# Editing a nanobody against a bacterial thioredoxin domain

The target is a bacterial thioredoxin domain-containing protein.

Target sequence: MNAPYETAQPSRAELDALRGPTLVEFGTNWCGICKAAQPLIGEALAEAPTLRHLKVEDGSGRPLGRSFGVKLWPTLIFLRDGREIARLVRPDSAAAIRDQLAQLGGGAA

Starting nanobody sequence: QLQLVESGGGLVQAGGSMRLSCAASRNIIDYVMGWHRQAPGKQRELVAKINRSEQHFADSVKGRFTISRDNTKNTVYLQMNSLKVEDTAVYYCAANLYDRADDYWGQGTQVTVSS

The predicted pose of the binder on its target:
């Protein structure tokens, strides 16, 4: 769960074509708030070990985060079949993240 | 509001050196500062960035360029050595806070490397 944010990023079209649930996490490896959130994110995701989780570095001139309108880091974007169904900006509890993960999977109803 | 003004660009022969400066209108201690460049017909690309102590460089400039900051002068420098014709571009200074995507850009300074 302490994987770094990756400089390599998928295109927006690639994300839009994904099937099933995906969490896209935008942030930077130099961001203190991002670092502080990692334990909370890790705790929440421990209960969803098969979830596709993309950690994408954002910053000046980075197109993917811009395409989602990301302003603050970290931002968690919850996609189902390539469509954003929710986002959390600077989550401050594992419970808030788990609630969104449940809704992401609960769409199976 | 952070304003950025680049200086130091111009014409230089291949193999030469040039130093760019970026003066900020306020204290930059809490900013990630960086240099980007845009060659004609190409997308703007990151050249180098610096936080308080760590630096990052594009592969194409590693070993030739260095970046430094002087927080007492609110200024960031890009030292460009062993310049190549492909380094010809408009160079832009950029800044963003560590925790958000809001970024600030200068107007750019032209660097032309002649063979």
């Amino acid at each position: 769960m302490n994987a770094p944010y990756e400089t390599a990023q998928p295109s927006r079209a690639e994300l839009d074509a994904l099937r099933g649930p995906t969490l896209v996490e935008f942030g930077t490896n130099w961001c203190g708030i991002c670092k502080a959130a990692q334990p909370l994110i890790g705790e929440a995701l421990a209960e969803a070990p098969t979830l596709r989780h993309l950690k994408v570095e954002d910053g000046s001139g980075r197109p993917l985060g811009r395409s989602f309108g990301v302003k603050l880091w970290p931002t968690l974007i919850f996609l189902r079949d390539g469509r954003e169904i929710a986002r959390l900006v600077r989550p401050d509890s594992a419970a808030a993240i788990r609630d969104q993960l449940a809704q992401l999977g609960g769409g199976a109803a | 509001q952070l304003q950025l003004v680049e200086s130091g660009g111009g014409l230089v022969q291949a193999g030469g050196s040039m130093r760019l400066s970026c003066a900020a209108s306020r204290n930059i201690i809490d900013y990630v500062m960086g240099w980007h460049r845009q060659a004609p017909g190409k997308q703007r690309e990151l050249v180098a960035k610096i936080n308080r102590s760590e630096q990052h460089f594009a592969d194409s400039v590693k070993g030739r360029f260095t970046i430094s900051r002087d927080n007492t002068k609110n200024t960031v420098y890009l030292q460009m050595n062993s310049l190549k014709v492909e380094d010809t571009a408009v160079y832009y200074c950029a800044a963003n806070l560590y925790d958000r995507a809001d970024d600030y850009w200068g107007q750019g300074t032209q660097v032309t490397v002649s063979s």

The site lies mostly on loops and includes target Trp30, Ser60, Gly61, Lys71 through Trp73, and Arg90, with Ile33 in a helix and Glu57 on a strand. Numbering runs sequentially along each chain, not by an antibody scheme. All edits are in the binder, and target residues are labelled as such.

Every effect comes from comparing predicted interfaces, so structures and outcomes are computed, not measured. Each trial is compared with the baseline, the best design so far.

## Trial 1: Glu54 to Met, Asp103 to Tyr

With these edits in place, predicted binding is far weaker. In the baseline, Glu54 hydrogen-bonds to target Trp30, and Asp103 to target Ser60. The variant cannot be placed reliably, and either edit could be responsible.

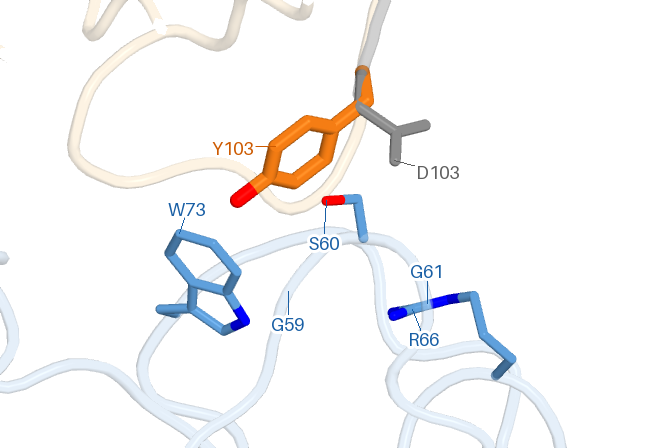
Asp103 to Tyr near target Ser60 and Gly61, with the old side chain gray, the new one orange and target residues blue. The close-ups each come from a single predicted structure, whose polar contacts are dashed; the text follows the consensus of the predictions, so the two can differ.

## Trial 2: Ala101 to Glu

This variant is modelled as far looser than the baseline. Ala101, in CDR3, pairs backbones with target Lys71 and rests against target Trp73. No dependable complex emerges, perhaps because a larger, charged side chain cannot fit there.

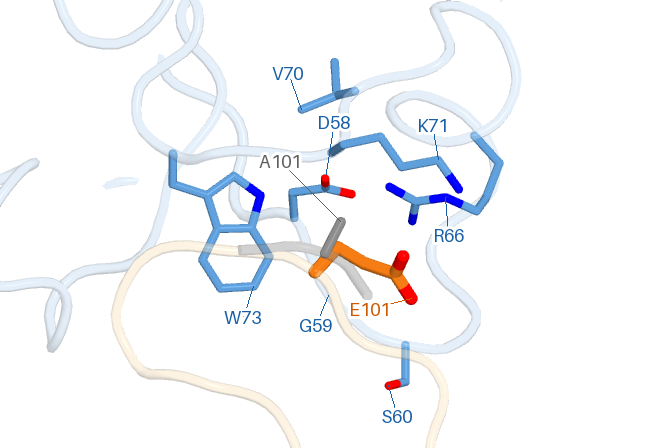
Ala101 to Glu near target Lys71 and Trp73.

## Trial 3: Ile50 to Val, Glu54 to Tyr

In silico, these CDR2 edits should lower affinity sharply. Ile50 only grazes target Trp30, whereas Glu54 hydrogen-bonds to it. Replacing Glu54 seems the likelier cause, though the new contacts are uncertain.

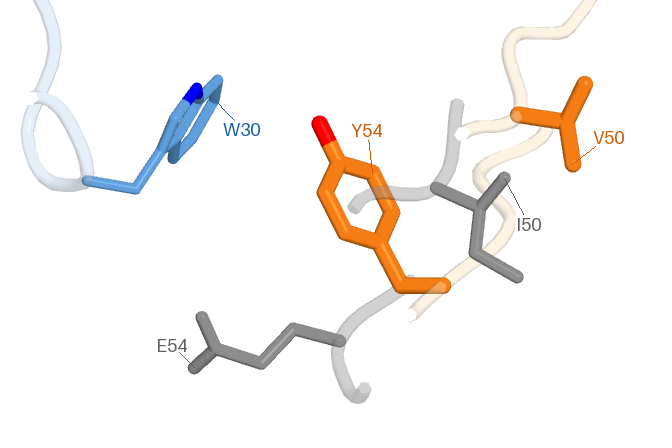
Ile50 to Val and Glu54 to Tyr beside target Trp30.

## Trial 4: Gln55 to Thr, Tyr98 to Val

The prediction is a better binder, and both edits carry forward. Position 55 stays peripheral to target Trp30. Val98 packs against that ring, which Tyr98 only brushed, and binder His56 gains contact too. A compact hydrophobic group may fit better, although neither edit is tested alone.

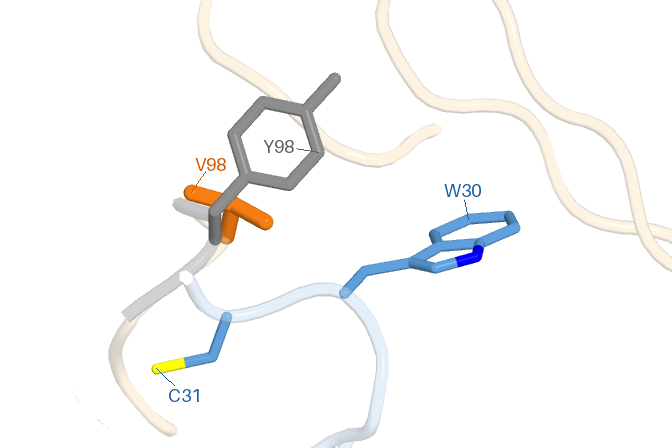
Tyr98 to Val near target Trp30 and Cys31.

## Trial 5: Asp99 to Trp, Ala101 to Tyr

This variant is expected to bind far worse. Asp99 forms a salt bridge with target Arg90, and both original residues pair with the target's backbone. Bulky rings may disrupt this close approach, but their placement is unresolved.

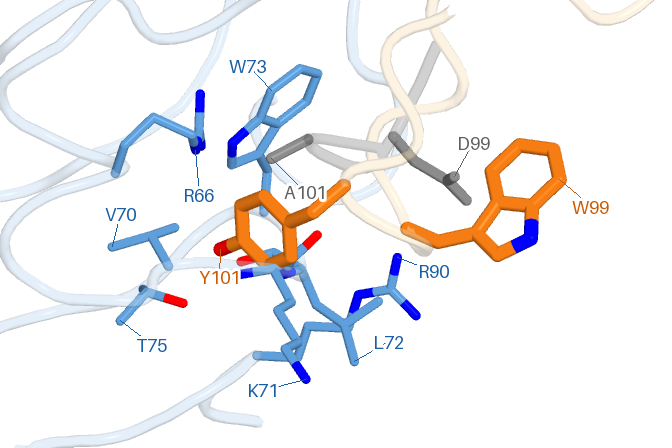
Asp99 to Trp and Ala101 to Tyr, overlaid on the baseline pose, near target Lys71, Trp73 and Arg90.

## Trial 6: Ala101 to Glu, Asp103 to His

With this pair, computed binding falls steeply. In the current baseline, Asp103 touches target Ser60 and hydrogen-bonds to the backbone of target Gly61. The variant lacks a reliable placement, but Glu101 alone has that effect, so we learn little about histidine.

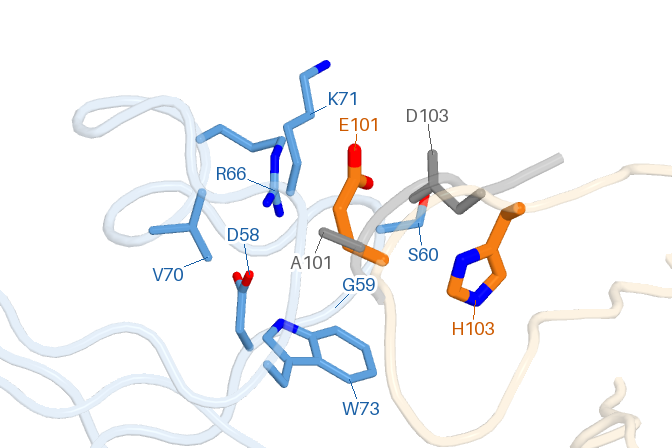
Ala101 to Glu and Asp103 to His near target Ser60, Lys71 and Trp73.

## Trial 7: Ala95 to His, Leu97 to Trp

The predicted complex is much looser than the baseline. Ala95 hardly reaches target Ser60, and Leu97 only skims target Trp73. Such marginal contacts do not explain the loss, and the new geometry is uncertain.

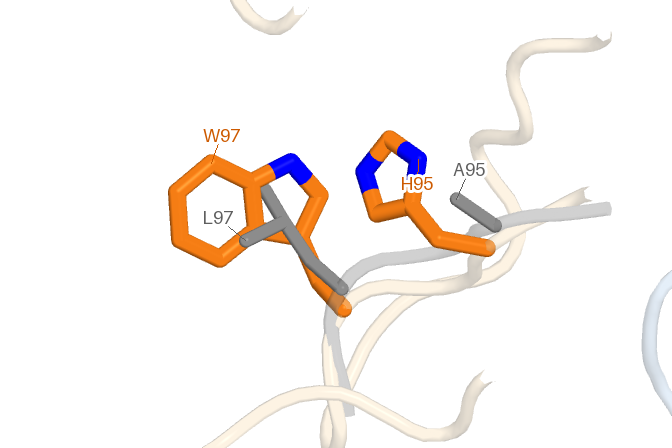
Ala95 to His and Leu97 to Trp, with no target residue close enough to draw.

## Trial 8: Arg100 to Leu, Asp103 to Ser

By computation, these edits should greatly reduce affinity. Arg100 lies against target Leu72, close to the like charge of target Arg90. Any relief from repulsion is apparently outweighed, perhaps by disturbing that packing or Asp103's hydrogen bond. The new contacts cannot be assigned.

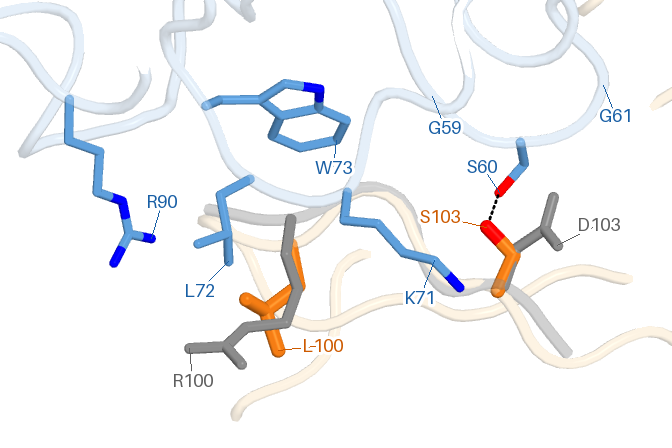
Arg100 to Leu and Asp103 to Ser near target Ser60, Leu72 and Arg90.

## Trial 9: His56 to Phe, Asp99 to Met

This pair gives a far poorer predicted binder. Phe56 touches target Trp30, as histidine did. Met99 keeps the backbone hydrogen bonds and adds contact with target Cys31, but loses the salt bridge to target Arg90, the likelier source of harm.

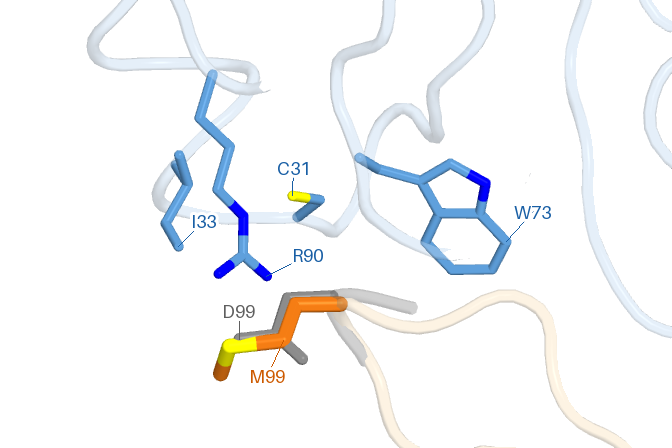
Asp99 to Met among target Cys31, Ile33, Trp73 and Arg90.

## Trial 10: Ala94 to Glu

The Glu94 variant is predicted to bind much worse. Ala94, at the base of CDR3, scarcely meets target Ser60. A long, charged side chain may be hard to accommodate there, though no trustworthy complex is available to check.

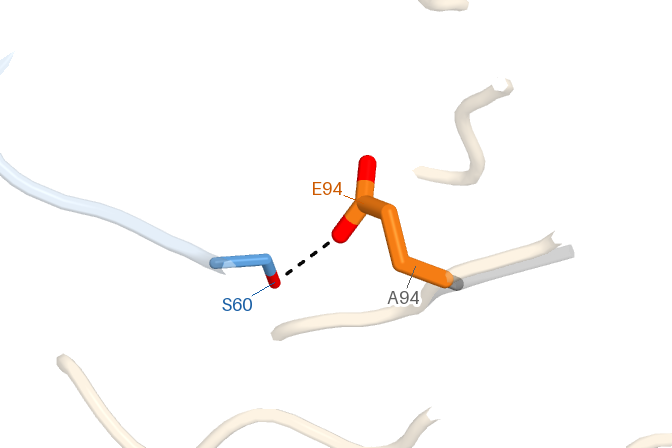
Ala94 to Glu near target Ser60.

## Trial 11: Asn51 to Gln, Thr55 to Pro

With both edits present, modelled binding is far weaker. Asn51 packs against target Trp30, while Thr55 sits at its fringe. A longer amide or a rigid proline could distort CDR2, but the variant's position is unresolved.

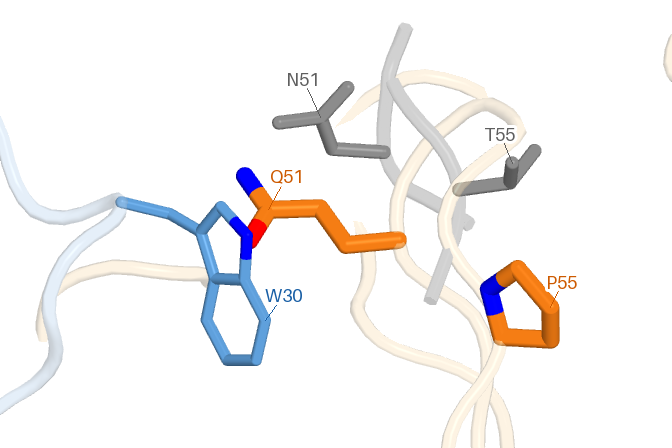
Asn51 to Gln and Thr55 to Pro beside target Trp30.

## Trial 12: Asp99 to Asn

This variant is predicted to be looser than the baseline. Asparagine preserves the packing on target Ile33 and the backbone hydrogen bonds to target Trp73 and Arg90, but loses the salt bridge. Binder Arg100's close approach to target Arg90 also disappears, without offsetting the loss. Because the shape hardly changes, we can infer that the charge matters.

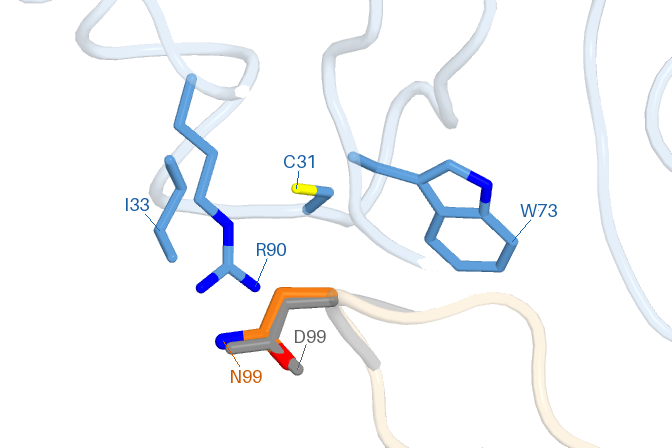
Asp99 to Asn among target Ile33, Trp73 and Arg90.

## Trial 13: His56 to Arg, Ala94 to Thr

In silico, this pair should raise affinity, and both edits join the baseline. Arg56 trades packing on target Trp30 for a salt bridge with target Glu57. Thr94 remains marginal to target Ser60, whose backbone gains a hydrogen bond from binder His36 while binder Asn96 loses its bond to that serine. The new charge pair plausibly helps, but its contribution is not isolated.

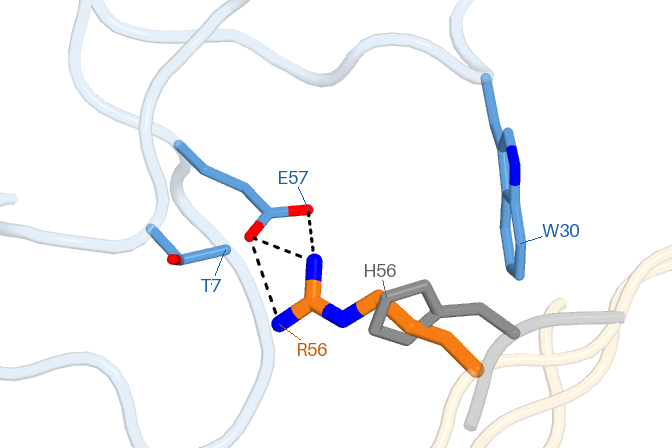
His56 to Arg near target Thr7, Trp30 and Glu57.

## Trial 14: Lys49 to Arg, Thr94 to Asn

The computed result is a much worse binder. Lys49 both packs against target Trp30 and pairs with target Glu57. Arginine keeps the charge, but its broader tip may fit poorly. Without a credible complex, Asn94 remains a suspect too.

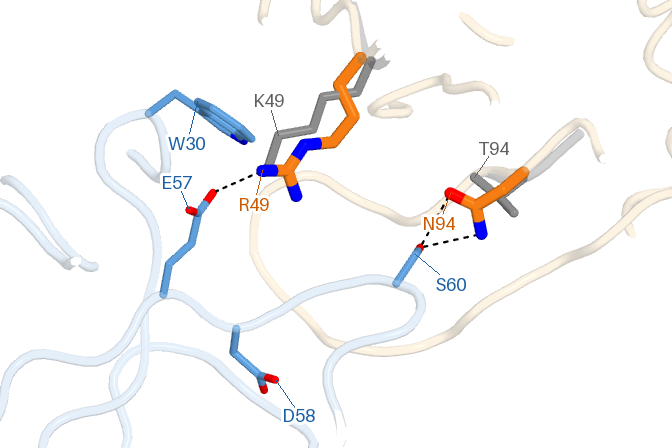
Lys49 to Arg and Thr94 to Asn near target Trp30, Glu57 and Ser60.

## Trial 15: Thr94 to His, Asp103 to Glu

This variant is expected to bind far more weakly. Both new side chains touch target Ser60, but the hydrogen bond that Asp103 makes to it in this baseline is gone, as are binder His36's contacts there. The added bulk may displace well-aligned polar partners.

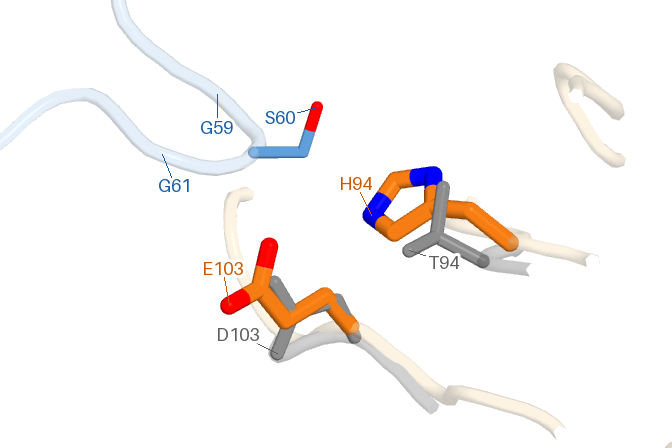
Thr94 to His and Asp103 to Glu near target Gly59, Ser60 and Gly61.

## Trial 16: Val32 to Ile, Asp99 to Glu

With these edits, predicted binding drops sharply. Ile32, in CDR1, retains contact with target Trp30. Glu99 gains hydrogen bonds to the backbone of target Gly32 and Ile33, yet loses the salt bridge to target Arg90. This suggests that the charge must also sit at a suitable distance, although Ile32 may contribute.

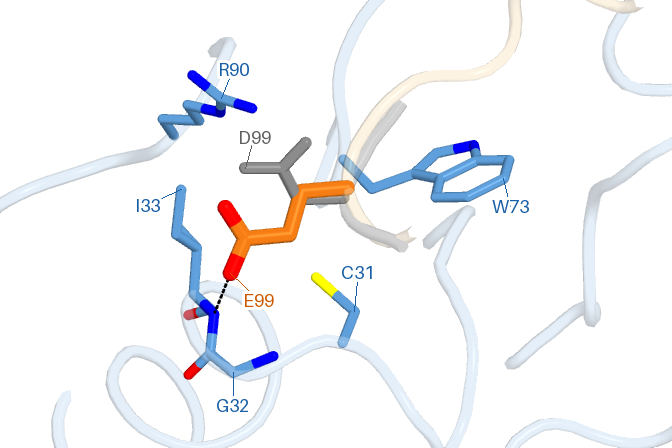
Asp99 to Glu near target Gly32, Ile33 and Arg90.

## Trial 17: Asn51 to Tyr

The Tyr51 variant is predicted to bind better, and the edit is kept. Both residues pack against target Trp30, but an aromatic ring plausibly offers the indole a broader surface than a small amide does.

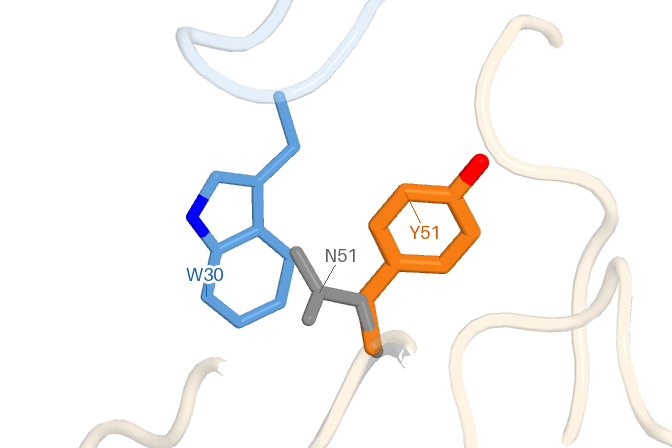
Asn51 to Tyr beside target Trp30.

## The overall best design

The design from trial 17 ranks highest, with predicted binding far better than the start. It carries Asn51 to Tyr, Gln55 to Thr, His56 to Arg, Ala94 to Thr and Tyr98 to Val.

Final sequence: QLQLVESGGGLVQAGGSMRLSCAASRNIIDYVMGWHRQAPGKQRELVAKIYRSETRFADSVKGRFTISRDNTKNTVYLQMNSLKVEDTAVYYCTANLVDRADDYWGQGTQVTVSS

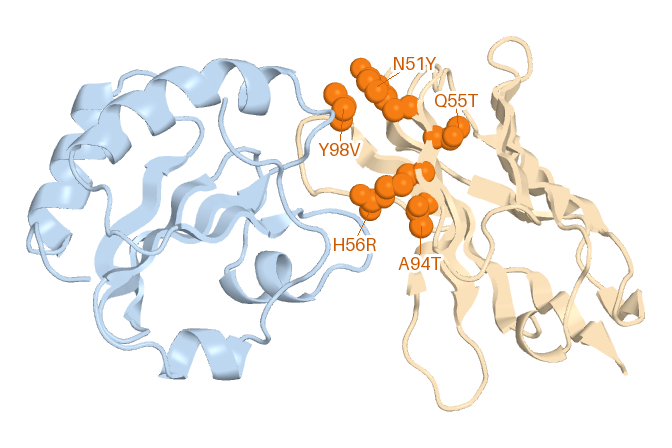
The final complex, with the target pale blue, the binder pale orange and side chains that differ from the start as orange spheres.

## What this target wants

The predictions favor surrounding target Trp30 with binder Val32, Lys49, Tyr51, Val98 and a hydrogen-bonding Glu54. The aromatic ring at position 51 is the only gain shown by a single edit. Nearby, positive Lys49 and Arg56 complement target Glu57.

In CDR3, they favor Asp99, a short acid that pairs with target Arg90, and a small Ala101 where the backbones meet. Asp103 and framework His36 hydrogen-bond to target Ser60, with framework Trp105 packed alongside.

They disfavor neutralizing Asp99 or placing glutamate at position 94 or 101. Replacing Glu54 or Asp103, or adding large rings to CDR3, also fares poorly, though only paired edits test those changes. Even a swap that preserves charge deserves caution when it moves a polar group away from its partner.